Editing a nanobody against a Pseudomonas DUF4325 protein

The target was a DUF4325 domain-containing protein from Pseudomonas: MSLITVSSQFSKMPCVRRRADGPKSGEEFREDYLLKELRGNDKVTVDLDGVLSLGSSFLDEAFGGLVREGYFTHEQLKQKLTIRFALQSYVDEAWNYIKIAKRK

The starting nanobody, numbered sequentially along the chain, was: EVQLVESGGGQVETGGSLRLSCQASGSTFSKAVLAWFRQRPGKEREFVATIQSDKNYVTYGSSVKGRFTISRDNAKSTVYLQMNSLKPEDTAVYYCYAFNEDTNSWGQGTQVTVSS

Structure prediction before any mutation:
């Protein structure tokens, strides 16, 4: 089992969507951290506790992007991925982006 | 919306202590992510400490760990920063910050000056 602690290993304020928009983007997180762990492990937990801000663009790109880029399906992610955060509405939002995403 | 008012800033000698308070009004205080940031002269605003409500999750910036303590009193809708063993490099405007499911809010700041 793998654990990614976003606030300590990546950013305390993940708000940016794409690499071109700035550092510590949802694209960077997905490609350089999340995808590697999902490919190497049966179960991955993304722990958002400790972040001080959390942008919808970041969540959509990091999590919805897994489906849009064709890396995983919604069903695969339901079996592999856990998202934790004290503010549950952001966890639900991330899963909604995964659910509504369509492969490009 | 959350309105935040800091107090407790002032001047203190190196090695001294101060306790900052931040009174919150409006939205649900007990479910918010609460934090202190500071802006030192000529620097960007930087993270100092956070306390996250539903798990009492507490973390500190590396430069203040062991010297500062964040706490909260839900009955008074107040977050505190106890600052001990103060150094000149702790001189800054200290900002209270709240992040919840609706909004991010900043206080107006309180000046802390640590003299040699």
């Amino acid at each position: 089992m793998s654990l990614i602690t976003v606030s300590s290993q990546f950013s305390k304020m993940p708000c940016v969507r794409r690499r071109a928009d700035g550092p510590k983007s949802g694209e960077e997180f997905r490609e350089d951290y999340l995808l590697k762990e999902l490919r190497g492990n049966d179960k991955v937990t993304v722990d958002l506790d400790g972040v001080l801000s959390l942008g919808s663009s970041f969540l959509d790109e990091a999590f919805g992007g897994l489906v849009r880029e064709g890396y995983f399906t919604h069903e695969q992610l339901k079996q592999k991925l856990t998202i934790r955060f004290a503010l549950q509405s952001y966890v639900d939002e991330a899963w909604n982006y995964i659910k509504i995403a369509k492969r490009k | 919306e959350v309105q935040l008012v800091e107090s407790g800033g002032g001047q203190v000698e190196t090695g001294g202590s101060l306790r900052l308070s931040c009174q919150a009004s409006g939205s649900t205080f007990s479910k918010a992510v609460l934090a202190w940031f500071r802006q030192r002269p000529g620097k960007e605003r930087e993270f100092v400490a956070t306390i996250q409500s539903d798990k009492n999750y507490v973390t500190y910036g590396s430069s203040v760990k062991g010297r500062f303590t964040i706490s909260r009193d839900n009955a008074k809708s107040t977050v505190y920063l106890q600052m001990n063993s103060l150094k000149p490099e702790d001189t800054a405007v200290y900002y209270c910050y709240a992040f919840n499911e609706d909004t991010n809010s900043w206080g107006q700041g309180t000046q802390v000056t640590v003299s040699s």

All structures and effects on binding described here were computed, and none has been tested experimentally.

After F99Y+N104G, the binder was predicted to hold the target far more loosely than the starting sequence did. In CDR3, F99 had nestled among target L52, S53, L54, F85, L87 and Y90, while N104 only grazed target S53. A tyrosine hydroxyl may be costly in that largely hydrophobic pocket, but the mutant could not be placed reliably, and glycine may also have loosened the loop.

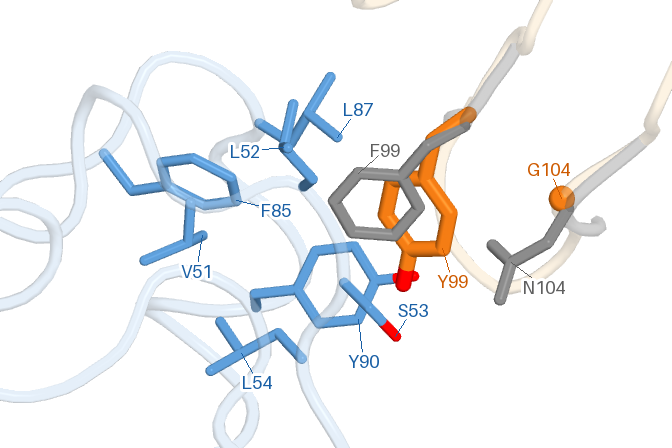
F99Y+N104G is overlaid on the earlier pose, with old side chains gray, new ones orange and target residues, including L52, F85 and Y90, blue. These views use one predicted model apiece and draw its polar contacts as dashes; the text follows the consensus of the predictions, so the two can differ.

If tested, D54W+T59Y should come out ahead of the starting sequence. In CDR2, D54 had only brushed target A86, whereas tryptophan lay against target A86 and L87 and hydrogen-bonded to D49. The larger Y59 rested on target K12, which threonine had scarcely reached. Binder K31 and E101 also gained hydrogen bonds to the target backbone, although framework F37 left target L52. Either aromatic could have helped by filling space, and this mutant became the parent sequence.

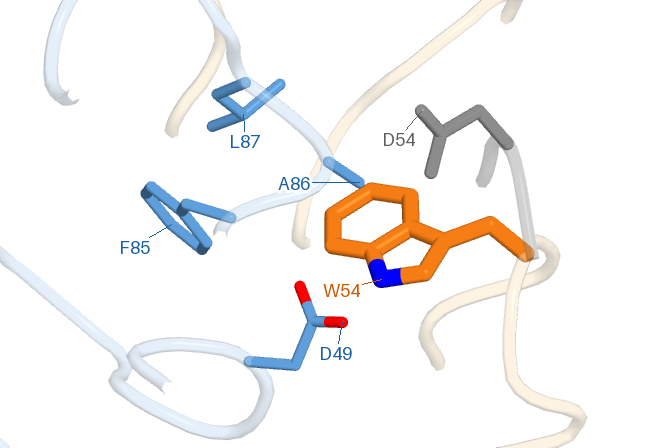
D54W is shown with target D49, A86 and L87.

The K55H+F99G mutant showed greatly reduced predicted binding relative to the parent sequence and had no dependable pose. Glycine removed the ring that filled the pocket, and a mostly neutral histidine would poorly replace CDR2 K55 in its salt bridge to target D49.

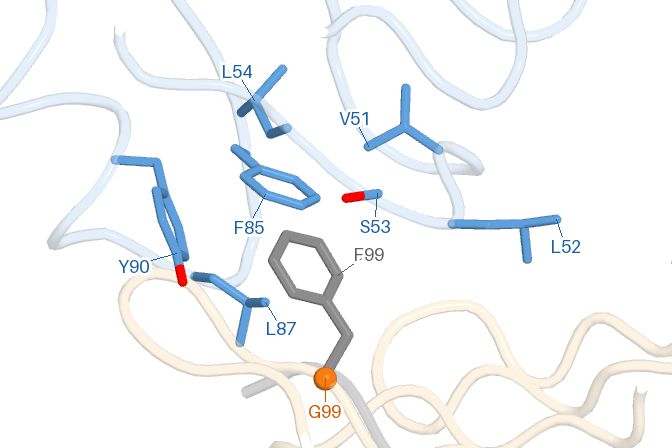
F99G is overlaid near target L52, F85 and Y90.

With Q52S+F99R, the modeled grip was far weaker than that of the parent sequence, and no clear binding mode emerged. Serine shortened a CDR2 side chain that had leaned on target G50, while arginine would have brought a charge into the hydrophobic pocket.

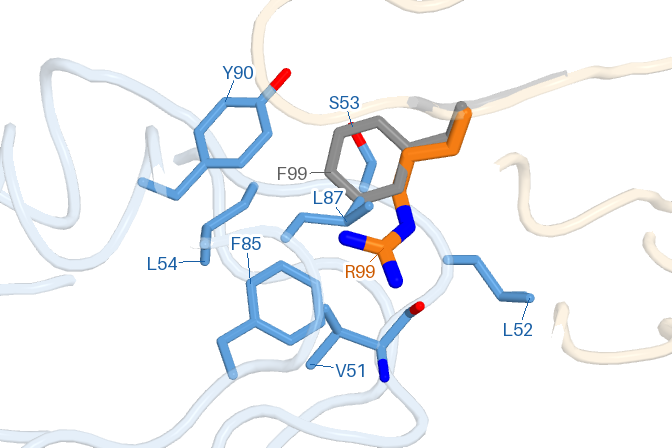
F99R is overlaid near target L54, F85 and L87.

L34M+W54D was expected to fall far behind the parent sequence. L34, in CDR1, had no lasting target contact. Aspartate gave up the tryptophan's packing and may have repelled target D49. Yet the starting sequence had docked with D54, so this reversion did not fully explain why the mutant lacked a reliable pose.

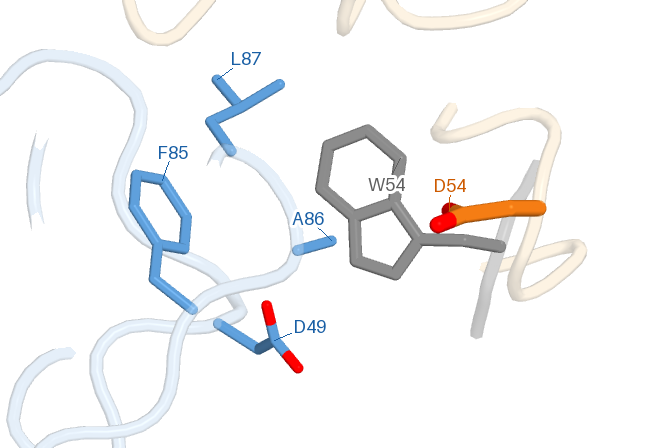
W54D is overlaid near target D49, A86 and L87.

The F99P+N104D mutant showed much poorer computed binding than the parent sequence, and its placement was uncertain. Proline probably could not fill the phenylalanine's pocket and would have constrained the CDR3 backbone. Any effect of the new charge near target S53 could not be separated out.

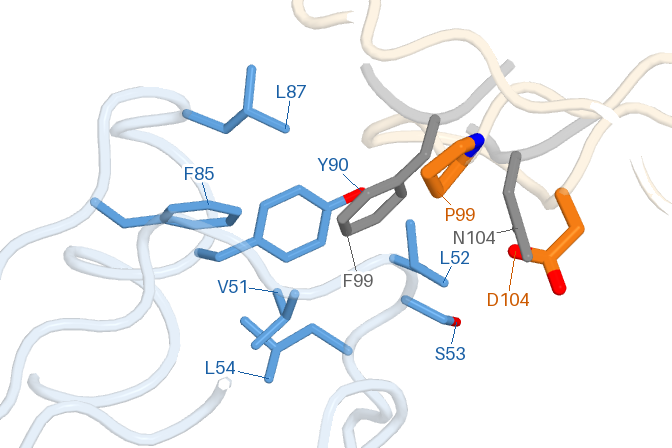
F99P+N104D is overlaid near target S53, L54 and Y90.

After K31I+T103E, the binder was predicted to hold on far more loosely than the parent sequence. In CDR1, K31 had hydrogen-bonded to the backbone of target A86 and lain against L87, while T103 in CDR3 had skimmed target Y90. Neither replacement kept a steady contact. Binder F99 also lost target F85, and N100 and E101 lost hydrogen bonds to target Y90 and Q88, suggesting that this whole edge had loosened.

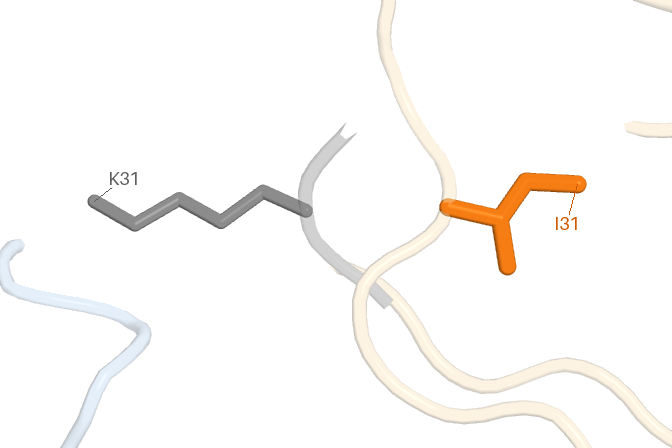
K31I is shown with the old binder overlaid on the new pose and no target residue drawn.

In an experiment, K55R+F99I should trail the parent sequence by a wide margin. The model gave no trustworthy pose. Arginine retained the charge that had paired with target D49, though in a different shape, and isoleucine was hydrophobic but lacked the flat ring. Preserving general chemical character was apparently not enough.

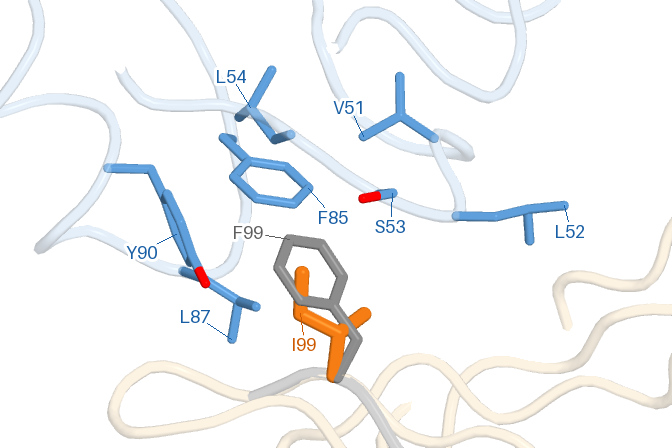
F99I is shown with target L52, F85 and Y90.

The K31T+Q52S mutant showed sharply reduced predicted binding against the parent sequence and did not dock convincingly. Both replacements were polar but shorter, so they probably could not reach target A86, L87 and G50 as the originals had.

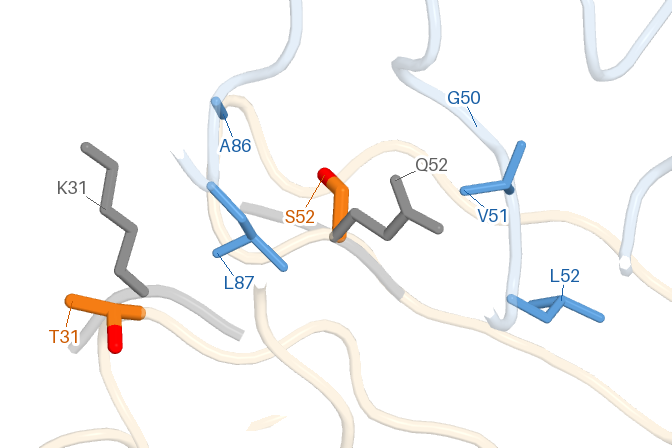
K31T+Q52S is overlaid near target G50, A86 and L87.

After Q52T+Y59G, the modeled binder held the target more loosely than the parent sequence did. T52 lost touch with target G50, and G59 had no side chain to lay on target K12. Framework F47 picked up that lysine and F37 regained target L52, but apparently this did not compensate, and binder W54 also lost its hydrogen bond to target D49.

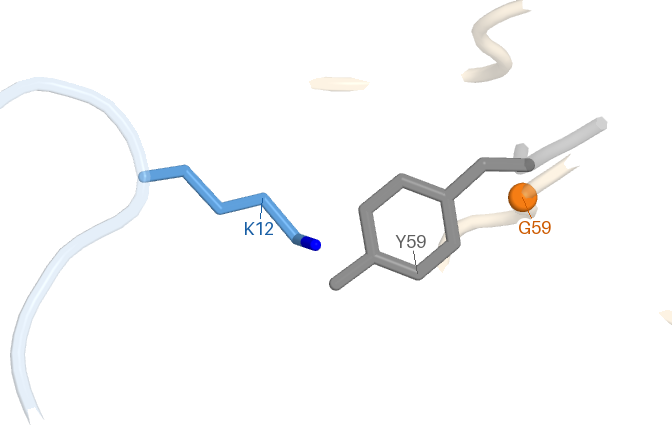
Y59G is shown with target K12.

If tested, Y57I+N104R should come out far ahead of the parent sequence. In CDR2, isoleucine covered target D49 and G50 as tyrosine had. Where N104 had hardly met target S53, the longer arginine hydrogen-bonded to it and to the backbone of target L54. Binder W54 also settled against target D49, although K55 came near the like charge of target R84. The new hydrogen bonds were a plausible source of the gain, but isoleucine may have contributed too. Both edits were carried into the parent sequence.

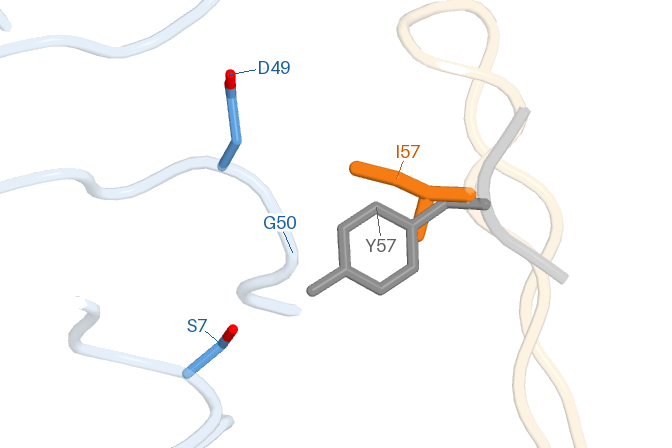
Y57I is shown with target S7, D49 and G50.

The K55R+I57V mutant showed far weaker computed binding than this new parent sequence. Arginine lost the lysine's salt bridge and only grazed target D49, while valine, a carbon shorter than isoleucine, no longer rested on target D49 and G50. Binder Q52 also lost its hydrogen bonds to the backbone of target G50 and V51, suggesting that CDR2 depended on a close fit.

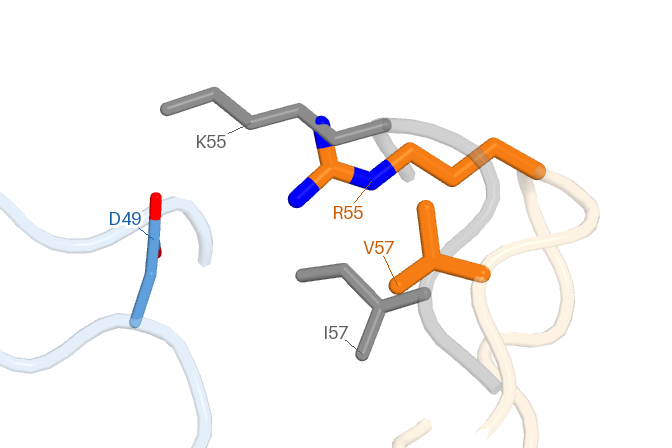
K55R+I57V is shown near target D49, with the old binder overlaid on the new pose.

With F99V+N100L, the predicted hold was far looser than that of the parent sequence, with no well-defined pose. Valine was probably too small for the pocket. N100 had bonded to target Y90 through its own backbone, so any harm from leucine may have come through loop shape.

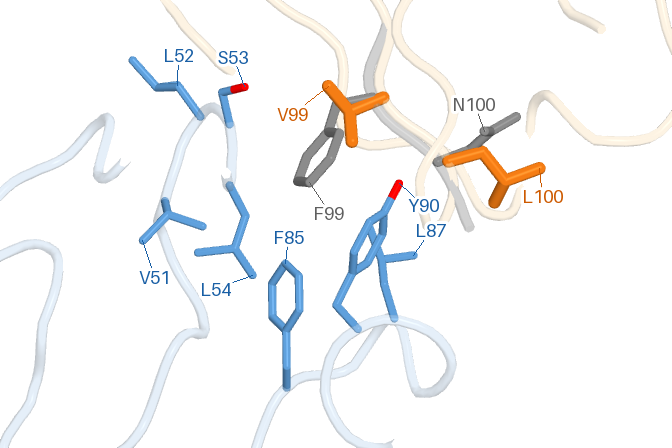
F99V+N100L is overlaid near target L52, L87 and Y90.

N100D+E101K was expected to finish far behind the parent sequence. In CDR3, E101 had lain on target L87 and hydrogen-bonded to Q88 and S89. Lysine made only a backbone bond to target Y90, which D100 now scarcely touched. The binder shifted, gaining bonds from D102 to target S56 but losing those from K31 and W54 to target A86 and D49. Rearranging the loop's charges may have unseated it.

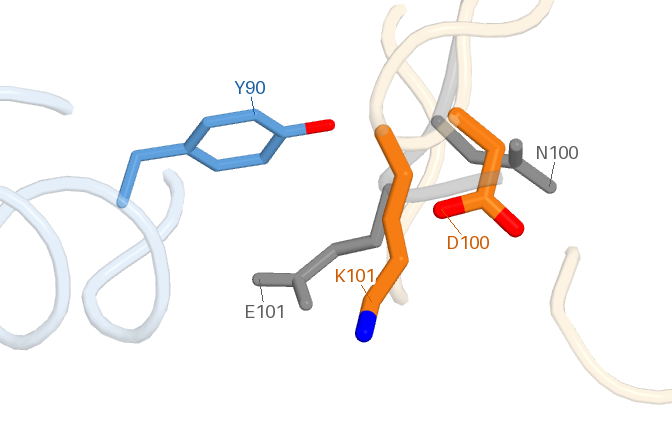
N100D+E101K is shown near target Y90, with the old binder overlaid on the new pose.

The T103S+R104K mutant showed improved predicted binding over the parent sequence and replaced it. Serine brushed target Y90 as threonine had, and lysine kept the arginine's hydrogen bonds to target S53 and the L54 backbone. The contacts did not explain the gain.

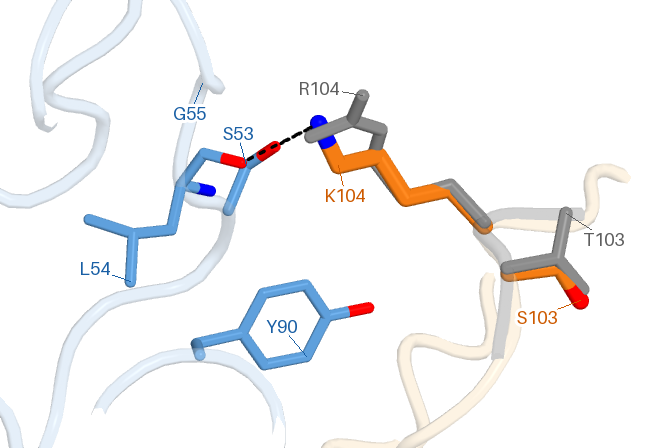
T103S+R104K is shown with target S53, L54 and Y90.

After K31R+I57Y, the binder was modeled as holding on far more loosely than the parent sequence. R31 still bonded to the backbone of target A86, and Y57 still covered target D49 and G50. Binder K55, however, lost a salt bridge to target D47. A bulkier neighbor at 57 might have displaced it, though the edits were not tried separately.

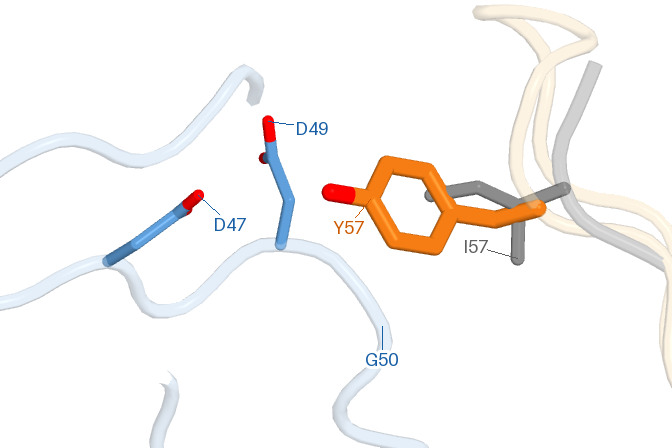
I57Y is shown with target D47, D49 and G50.

If tested, I57V+F99Y should land far behind the parent sequence. The mutant could not be positioned with confidence. Valine offered less surface to target D49 and G50, and tyrosine again added a hydroxyl to the ring that had occupied the pocket. Each had already appeared in a poorly faring pair, so either could have been responsible.

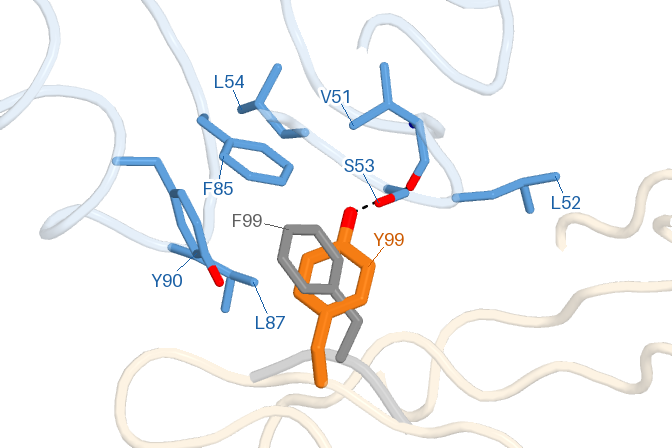
F99Y is shown with target L54, F85 and Y90.

The V33I+F99Q mutant showed greatly reduced modeled binding compared with the parent sequence. In CDR1, isoleucine extended the valine's contact with target L52 to V51 and L87. Glutamine hydrogen-bonded to target Y90 and the L54 backbone but surrendered most of the phenylalanine's packing, and binder Y97 moved from target L52 to S53. The new polar bonds seemed a poor exchange for buried hydrophobic surface.

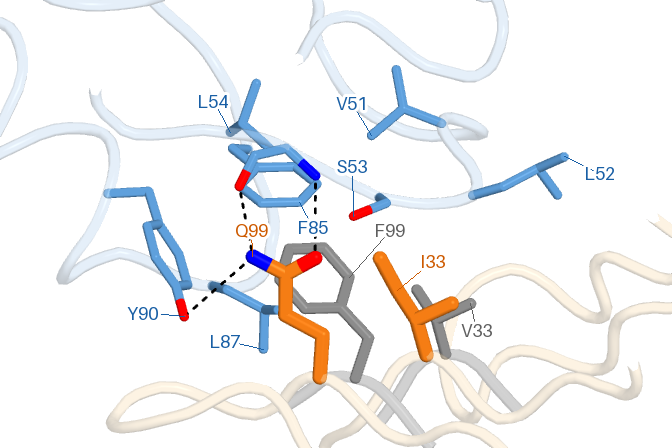
V33I+F99Q is shown with target V51, L52, L54 and Y90.

After Y59T+K104S, the binder was predicted to grip far less tightly than the parent sequence. Y59 had lain against target K12 and G50 and bonded to the G50 backbone, while K104 had reached target S53 and L54. Neither replacement kept a steady contact, presumably for lack of length, and binder Q52 also let go of target G50 and V51.

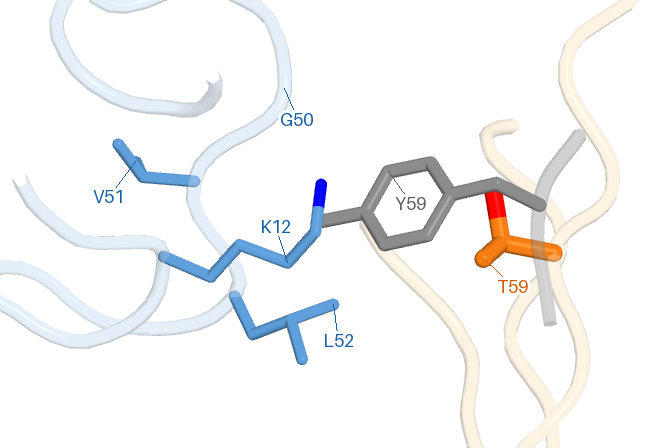
Y59T is shown with target K12 and G50.

The best design carried D54W+Y57I+T59Y+T103S+N104K, had a confidently modeled interface and was predicted to bind far better than the start: EVQLVESGGGQVETGGSLRLSCQASGSTFSKAVLAWFRQRPGKEREFVATIQSWKNIVYYGSSVKGRFTISRDNAKSTVYLQMNSLKPEDTAVYYCYAFNEDSKSWGQGTQVTVSS

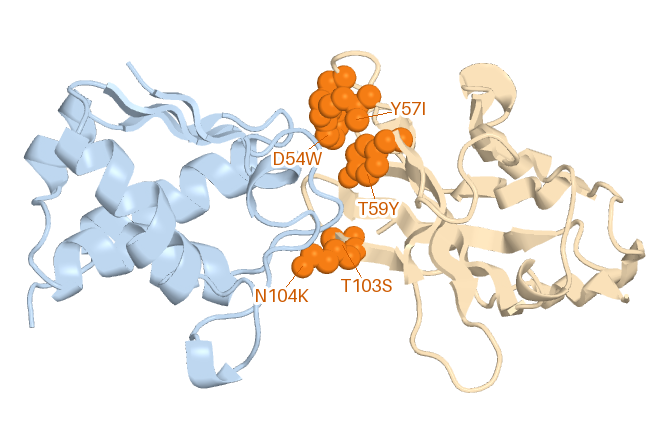
The final complex is shown with the target pale blue, the binder pale orange and side chains that differ from the start as orange spheres.

Overall, the predictions favored phenylalanine at binder position 99, seated among target L52, L54, F85, L87 and Y90, with binder V33, F47, T50 and Y97 gathered around target L52. Every replacement of F99 fared far worse, although each came with a second edit. In CDR2, they favored tryptophan at 54 spanning target D49, A86 and L87, lysine at 55 pairing with target D47 and D49, isoleucine at 57 over target D49 and G50, and tyrosine at 59 against target K12.

Around that core, the preferred binder hydrogen-bonded to exposed target backbone: K31 to target A86, Q52 to target G50 and V51, E101 to target Q88 and S89, and a long, positively charged donor at 104 to target L54, as well as to S53. As far as paired edits could show, the predictions argued against shortening these side chains, rearranging the charges at binder 100 and 101, or assuming that a conservative swap such as lysine to arginine or isoleucine to valine would be harmless.